Q: The target is the addiction module toxin RelE from the Microgenomates group: MYKIVYYENDHGDVPVSDFLDKQNSKVQTKIIKHVSLLAKEGRNLRRPYADYLRDGMYELRVKFSPNEYRMLYFFFQRTDIVITHGFVKKTDQVPESEVLKALKYKLDYERRNKNEQRLLQK

The starting design is a 93-residue minibinder: QYVEDPDVRANPSSDIDEGPDYADVKVRFKSKRKLRGERFLVRAFLLYPDGSLEEVEAEVRTSPDKNEGTVRLEKGDANQVLVSSSKVKRKVR

A model of the two together, with the target as the first chain:
């Protein structure tokens, strides 16, 4: 089972929290149920629940009529799934701007957590 | 009695110190005011190894000098706690 981590920038902002707070409680619960399934299945989670995008980024898919929701995530240190942010999908494909945002967050997360990885290896 | 407090938000990143039957969850809060021992109802999910989840509510009392507090949750076999919403309710008398 993977540990779920929500990306947090160096100011304490958590994009996943900002996104979830805009949703009603039923949508929040369904999104978290899919996050729990992701924690259990990890890299084995496939369509229709998840798909690979590029550059180590994945999408988690949640449908709650009339909307489709996406949470973007990546794997870190074999044990962690880091969720960068979520959005309401309005087009057939995940917008490039959302993928670039997730990649920016991924690089920031990896940079700031590199020292912890080295401490564990010592 | 609890009322919504739109000026206070719980940070969903939790530090968890786990025992066999409990989780000590540290909750940080964002607020413009110092919270100084105020009590907030926080909603969280316990994530279980089989992929199921359980929603729980916990009262967190903030420390006198930091916008954070620790609450002990009974967790059984759960192996993660995720704060489900940054929205909180403040305890009123």
């Amino acid at each position: 089972m993977y540990k779920i981590v929500y990306y947090e920038n160096d100011h304490g902002d958590v994009p996943v929290s900002d996104f979830l707070d805009k949703q009603n409680s039923k949508v929040q619960t369904k999104i978290i149920k899919h996050v729990s399934l992701l924690a259990k299945e990890g890299r084995n989670l496939r369509r229709p629940y998840a798909d690979y995008l590029r550059d180590g980024m994945y999408e988690l898919r949640v449908k709650f009529s009339p909307n489709e929701y996406r949470m973007l995530y990546f794997f870190f240190q074999r044990t962690d799934i880091v969720i960068t942010h979520g959005f309401v999908k309005k087009t057939d494909q995940v917008p490039e701007s959302e993928v670039l945002k997730a990649l920016k967050y991924k690089l920031d997360y990896e940079r700031r957590n590199k020292n912890e990885q080295r401490l564990l290896q010592k | 009695q609890y009322v919504e407090d739109p000026d206070v938000r719980a940070n969903p990143s939790s530090d968890i110190d786990e025992g066999p039957d409990y989780a000590d969850v540290k909750v940080r809060f964002k607020s413009k005011r110092k919270l100084r021992g105020e009590r907030f109802l926080v909603r969280a999910f316990l994530l279980y190894p089989d992929g199921s989840l359980e929603e729980v509510e916990a009262e967190v009392r903030t420390s006198p000098d930091k916008n954070e507090g620790t609450v002990r949750l009974e967790k059984g076999d759960a192996n993660q706690v995720l704060v489900s919403s940054s929205k909180v309710k403040r305890k009123v008398r």

Where does it sit?

A: Its strands lie against the target's N-terminal strand, around Ile4, and the helices carrying Asp21, Ile32 and Ser36. All structures and binding effects here are model predictions, and experiments might show otherwise.

Q: With L47Q and N79V in the binder, is binding tightened or loosened?

A: Tightened, the predictions suggest. Leu47 packs against the target's Ser36; Gln47 also hydrogen-bonds to its backbone and reaches Met1. Val79, like the asparagine, rests on Met1. The binder's Leu82 gains contact with Ile32 and Ser36, so closer packing may contribute. This mutant becomes the baseline.

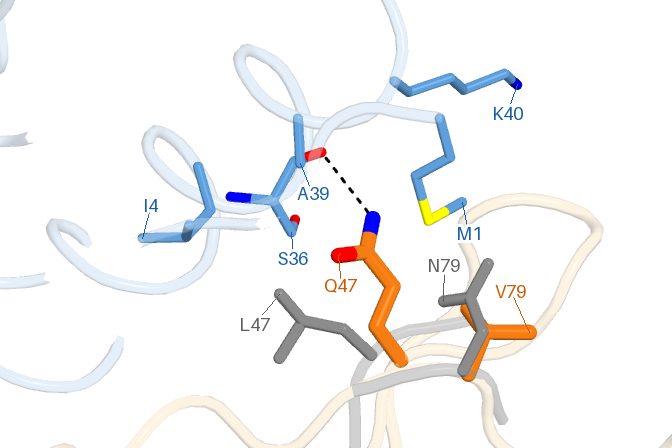
L47Q and N79V near the target's Met1 and Ser36, with old side chains gray, new ones orange and target residues blue. In every panel, a dashed line is a polar contact in that particular model; only those that persist from model to model count as bonds in the text.

Q: Do R43K and L82M hurt binding?

A: Yes, badly, as modelled, and no reliable pose emerges. Both are strand positions: Arg43 hydrogen-bonds to the target's Gln28, and Leu82 nestles against Ile4, Ile32 and Ser36. Lysine may lack the reach, or methionine the shape.

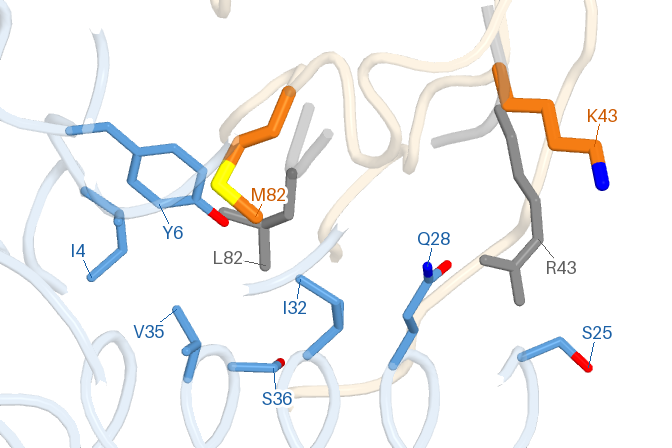
R43K and L82M with the target's Ile4, Gln28 and Ile32.

Q: After N11E and K87E, does the binder bind more or less avidly?

A: Less avidly, by prediction. Position 11 loosens its contact with the target's Val14, position 87 drifts from Asp21, and the binder's Arg9 loses its salt bridges to Asp18 and Asp21. This acidic patch probably repels added glutamates.

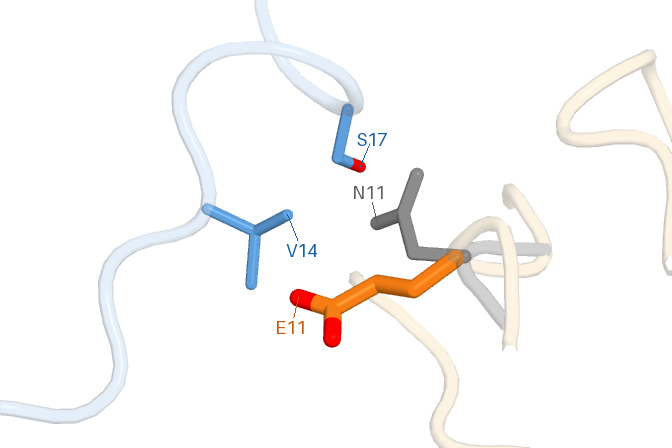
N11E beside the target's Val14 and Ser17, with the old binder laid onto the new pose.

Q: What is the net effect of R9L and L82F on the baseline?

A: A large predicted loss. Leu9 cannot form arginine's salt bridges to the target's Asp18 and Asp21. Phe82 keeps leucine's partners and adds Val35, but the binder's Leu53 leaves Ile32, perhaps crowded out.

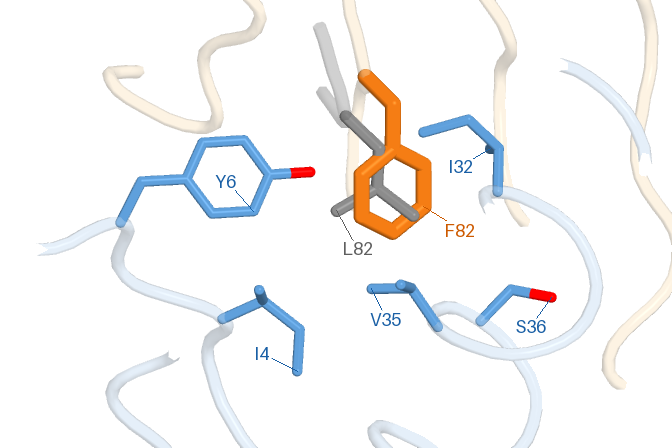
L82F among the target's Ile4, Ile32, Val35 and Ser36.

Q: Should R9K with Q80I be avoided?

A: Yes, computed binding drops sharply. Lys9 only grazes the target's Asp18 and Asp21. Gln80, on a binder strand, hydrogen-bonds to the target backbone at Tyr2 and Ile4; isoleucine has no amide for this and makes no lasting contact.

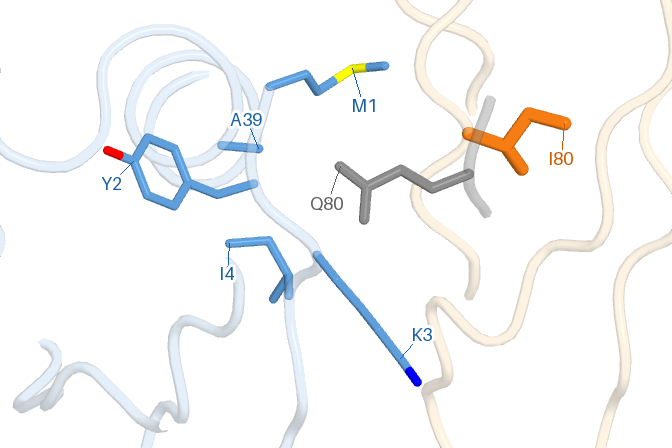
Q80I near the target's Tyr2, Lys3 and Ile4.

Q: Do F45L, P49I, G51L and S85K tighten or loosen binding?

A: They loosen it greatly in the model, leaving no trustworthy pose. Phe45 covers the target's Thr29 and Ile32, and Ser85 hydrogen-bonds to Asp21. The binder's Pro49 and Gly51 hardly meet the target but may shape a turn that bulkier residues disturb.

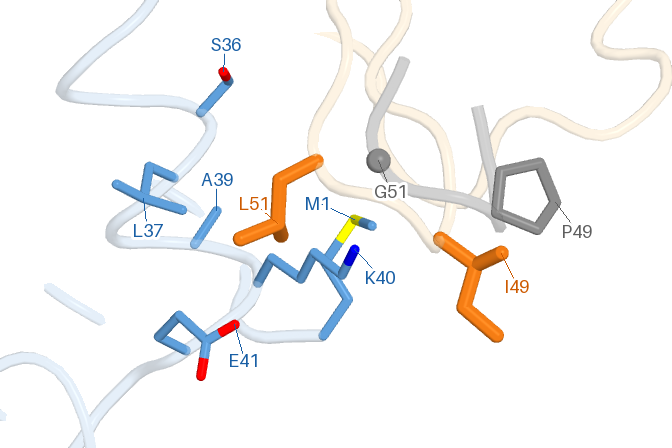
P49I and G51L laid onto the earlier pose, near the target's Met1, Ser36 and Lys40.

Q: Is binding hurt by R9K, D15L, P49F and L53P?

A: Yes, severely, the predictions say. The pose shifts. Lys9 keeps the target's Asp18 but loses Asp21, Leu15 forfeits the salt bridge to Lys3, and Phe49 finds Lys40. Pro53 loses Ser36 and, lacking a backbone NH, may distort its strand.

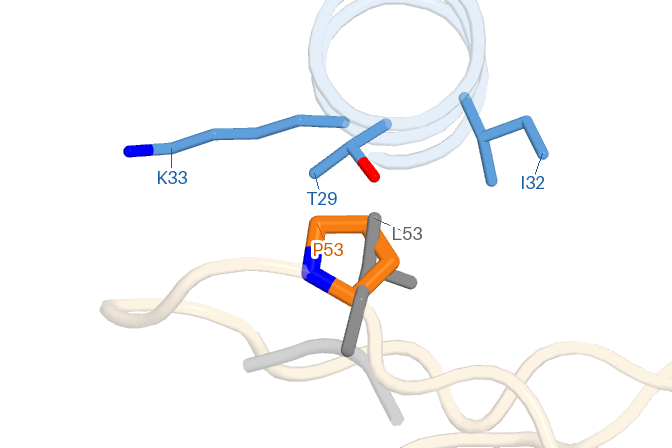
L53P by the target's Ile32 and Lys33, with the old binder laid onto the new pose.

Q: With R9K, L53V, L82F and S84F, is binding more or less avid?

A: Much less avid, as computed. Lys9 keeps arginine's salt bridges here, which points toward packing. The shorter Val53 loses the target's Ile32 and Ser36, Phe82 loses Ile4, and Phe84 meets Leu20 instead of Ile32. The rings may be too bulky.

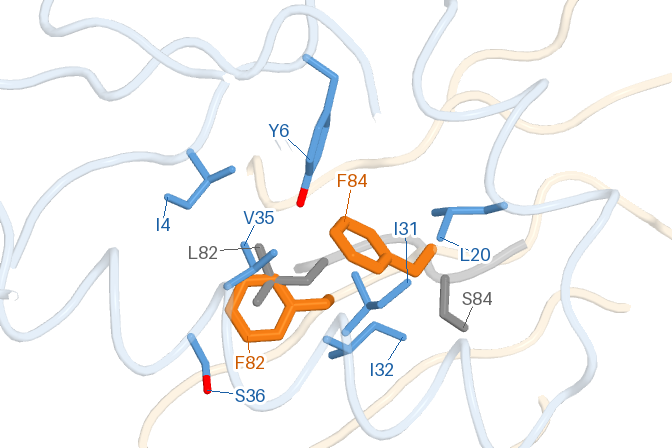
L82F and S84F with the target's Ile4, Leu20 and Ile32.

Q: What is the net effect of S14A, K30L, R43A and F45M?

A: A heavy predicted loss, with no dependable pose. In the baseline, Ser14 touches the target's Val5, Lys30 pairs with Asp13, Arg43 bonds to Gln28, and Phe45 covers Thr29 and Ile32. Losing the charges or the ring could be responsible.

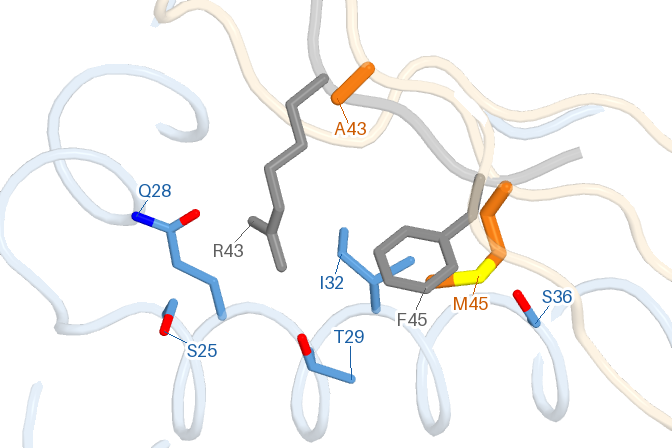
R43A and F45M near the target's Gln28, Thr29 and Ile32.

Q: Is the combination of P49R, Q80A, L82P and S85T one to avoid?

A: Yes, modelled binding falls steeply. Ala80 gives up the hydrogen bonds to the target backbone, and Pro82 trades Ile32 and Ser36 for Tyr6. Arg49 finds no steady partner, while Thr85 preserves serine's bond to Asp21.

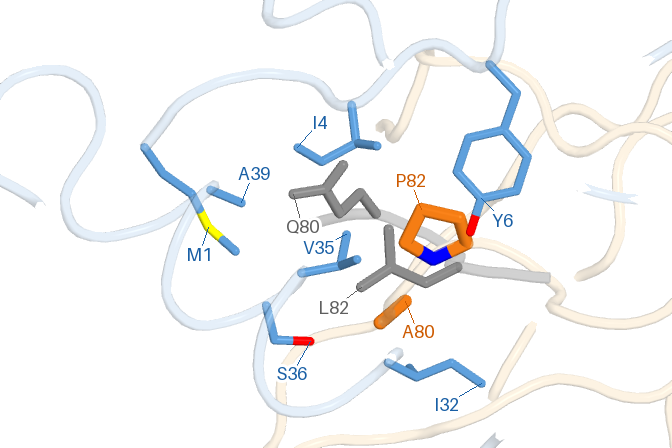
Q80A and L82P with the target's Ile4, Tyr6 and Ile32.

Q: With Y48F and Q80K, is binding tightened or loosened?

A: Greatly loosened, by prediction. Position 48 just brushes the target's Met1 either way. Lys80 lies against Lys3, a like charge, without glutamine's backbone bonds, so it seems the likelier cause.

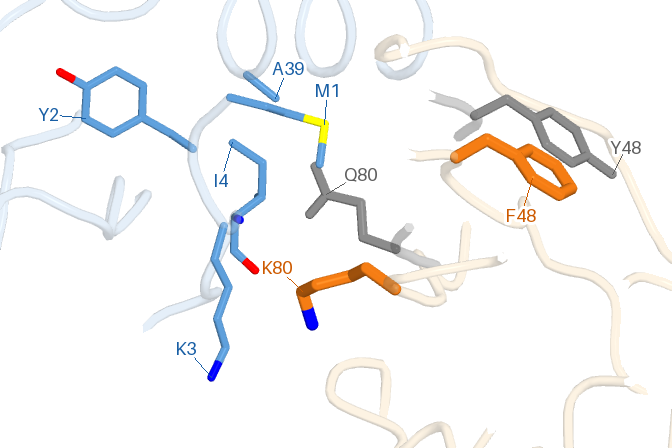
Y48F and Q80K near the target's Met1, Lys3 and Ile4.

Q: Do S14P, Q47L, S84A and S86N hurt binding?

A: Yes, in the model they do. Pro14 leaves the target's Val5, Leu47 drops the hydrogen bond to Ser36, and Ala84 only skims Ile32. Asn86 gains Ser17 but loses serine's side-chain bond to Asp21.

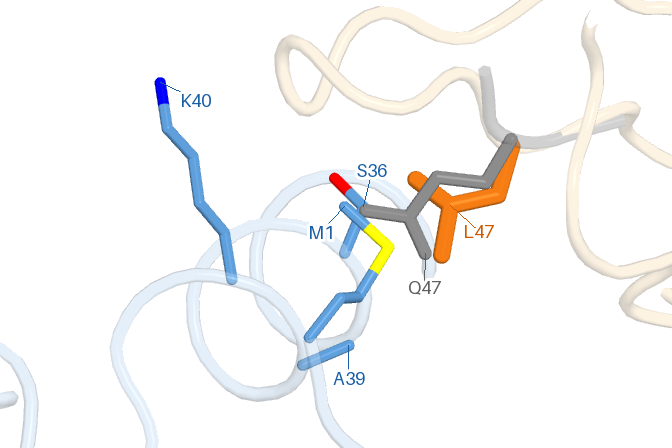
Q47L beside the target's Met1 and Ser36.

Q: After I16E and S86N, does the binder hold on more or less avidly?

A: Far less avidly, the model suggests. Ile16, in a loop, only grazes the target's Lys3, and Glu16 has no stable contact. Asn86 bonds to Ser17's backbone but merely rests against Asp21, where serine's shorter side chain may fit better.

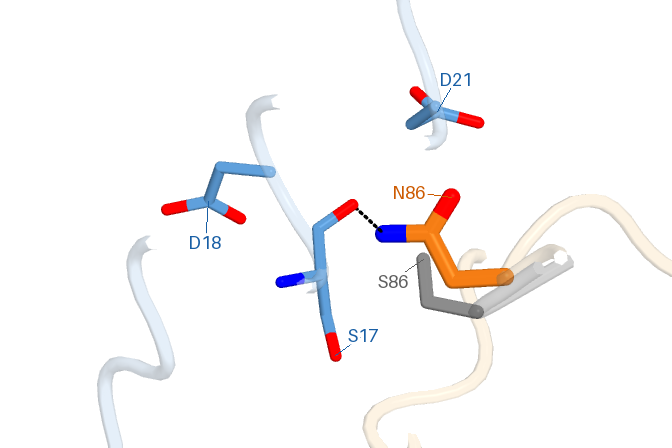
S86N with the target's Ser17, Asp18 and Asp21.

Q: What net effect comes from S14A, F45M, Q47L and L82W?

A: A large computed loss, and the pose is uncertain. The changes alter the baseline's contacts with the target's Val5, Ile32 and Ser36. Tryptophan may overfill Leu82's space, while methionine lacks Phe45's flat face.

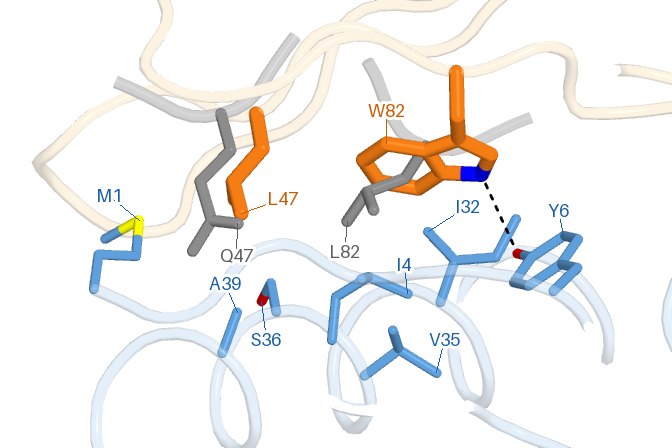
Q47L and L82W near the target's Ile4, Ile32 and Ser36.

Q: Should D15E, F45H, Q47R and L82I together be avoided?

A: Yes, predicted binding plunges, with no credible pose. Glu15 keeps the charge that pairs with the target's Lys3. However, His45 brings polarity to Ile32, Arg47 puts positive charge near Lys40, and Ile82 branches differently from leucine. Any could contribute.

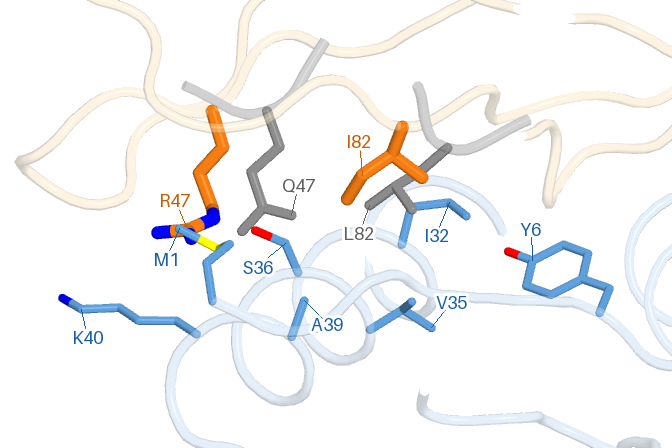
Q47R and L82I with the target's Ile32, Ser36 and Lys40.

Q: With D15E, Q47L, S84A and S85G, is binding tightened or loosened?

A: Greatly tightened, by the look of the predictions. The longer Glu15 keeps the salt bridge to the target's Lys3 and also packs against it. Leu47 retains only Met1. Ala84 stays on Ile32 and adds a backbone hydrogen bond to Gln28. Gly85 surrenders serine's bond to Asp21, but the binder's Lys87 gains backbone-mediated bonds there, perhaps because glycine lets the loop settle. Q47L and S84A also appear in a weaker mutant, so context seems to matter. All these changes enter the baseline.

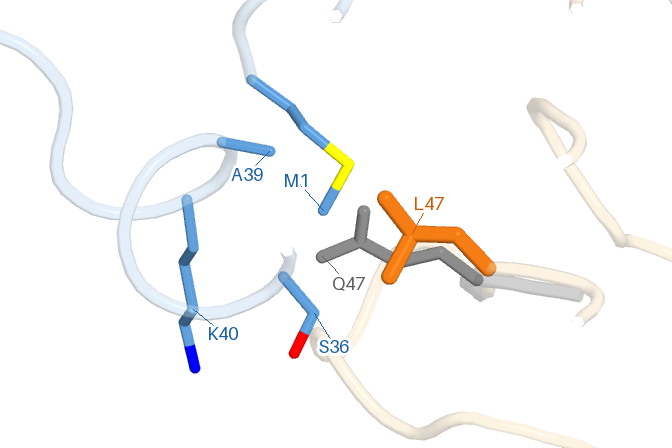
Q47L near the target's Met1, Ser36 and Lys40.

Q: Which design is best overall?

A: That last mutant, predicted to bind far better than the start. It carries D15E, N79V, S84A and S85G, with Leu47 restored: QYVEDPDVRANPSSEIDEGPDYADVKVRFKSKRKLRGERFLVRAFLLYPDGSLEEVEAEVRTSPDKNEGTVRLEKGDAVQVLVAGSKVKRKVR

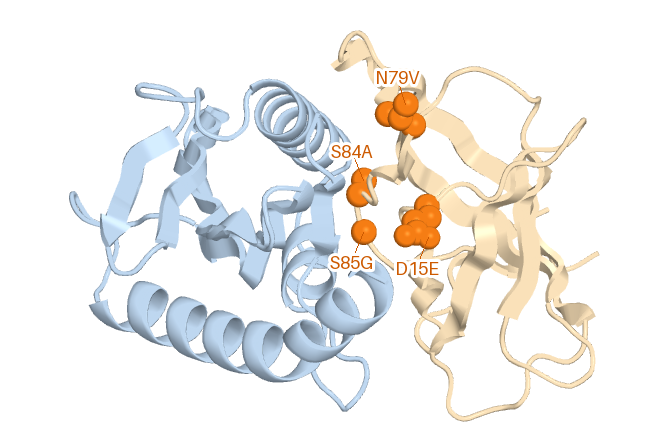
The final complex, target pale blue and binder pale orange, with side chains that differ from the start as orange spheres.

Q: What does this target want from a binder?

A: The predictions favor a hydrophobic center of Phe45, Leu53 and Leu82 around the target's Ile32, with Gln80's amide bonding to the target backbone at Tyr2 and Ile4. Around it they favor complementary charges: the binder's Arg9, Arg28 and Lys30 facing Asp21, Glu8 and Asp13, and Glu15 facing Lys3. Arg43 supplies hydrogen bonds to the target's Gln28 and Thr29, while small residues at binder positions 84 to 86 suit the loop by Asp21.

They disfavor replacing Phe45, Gln80 or Leu82, putting prolines in the contacting strands, and adding acids near the target's aspartates. Because every mutant combines changes, these preferences for single positions remain inferences.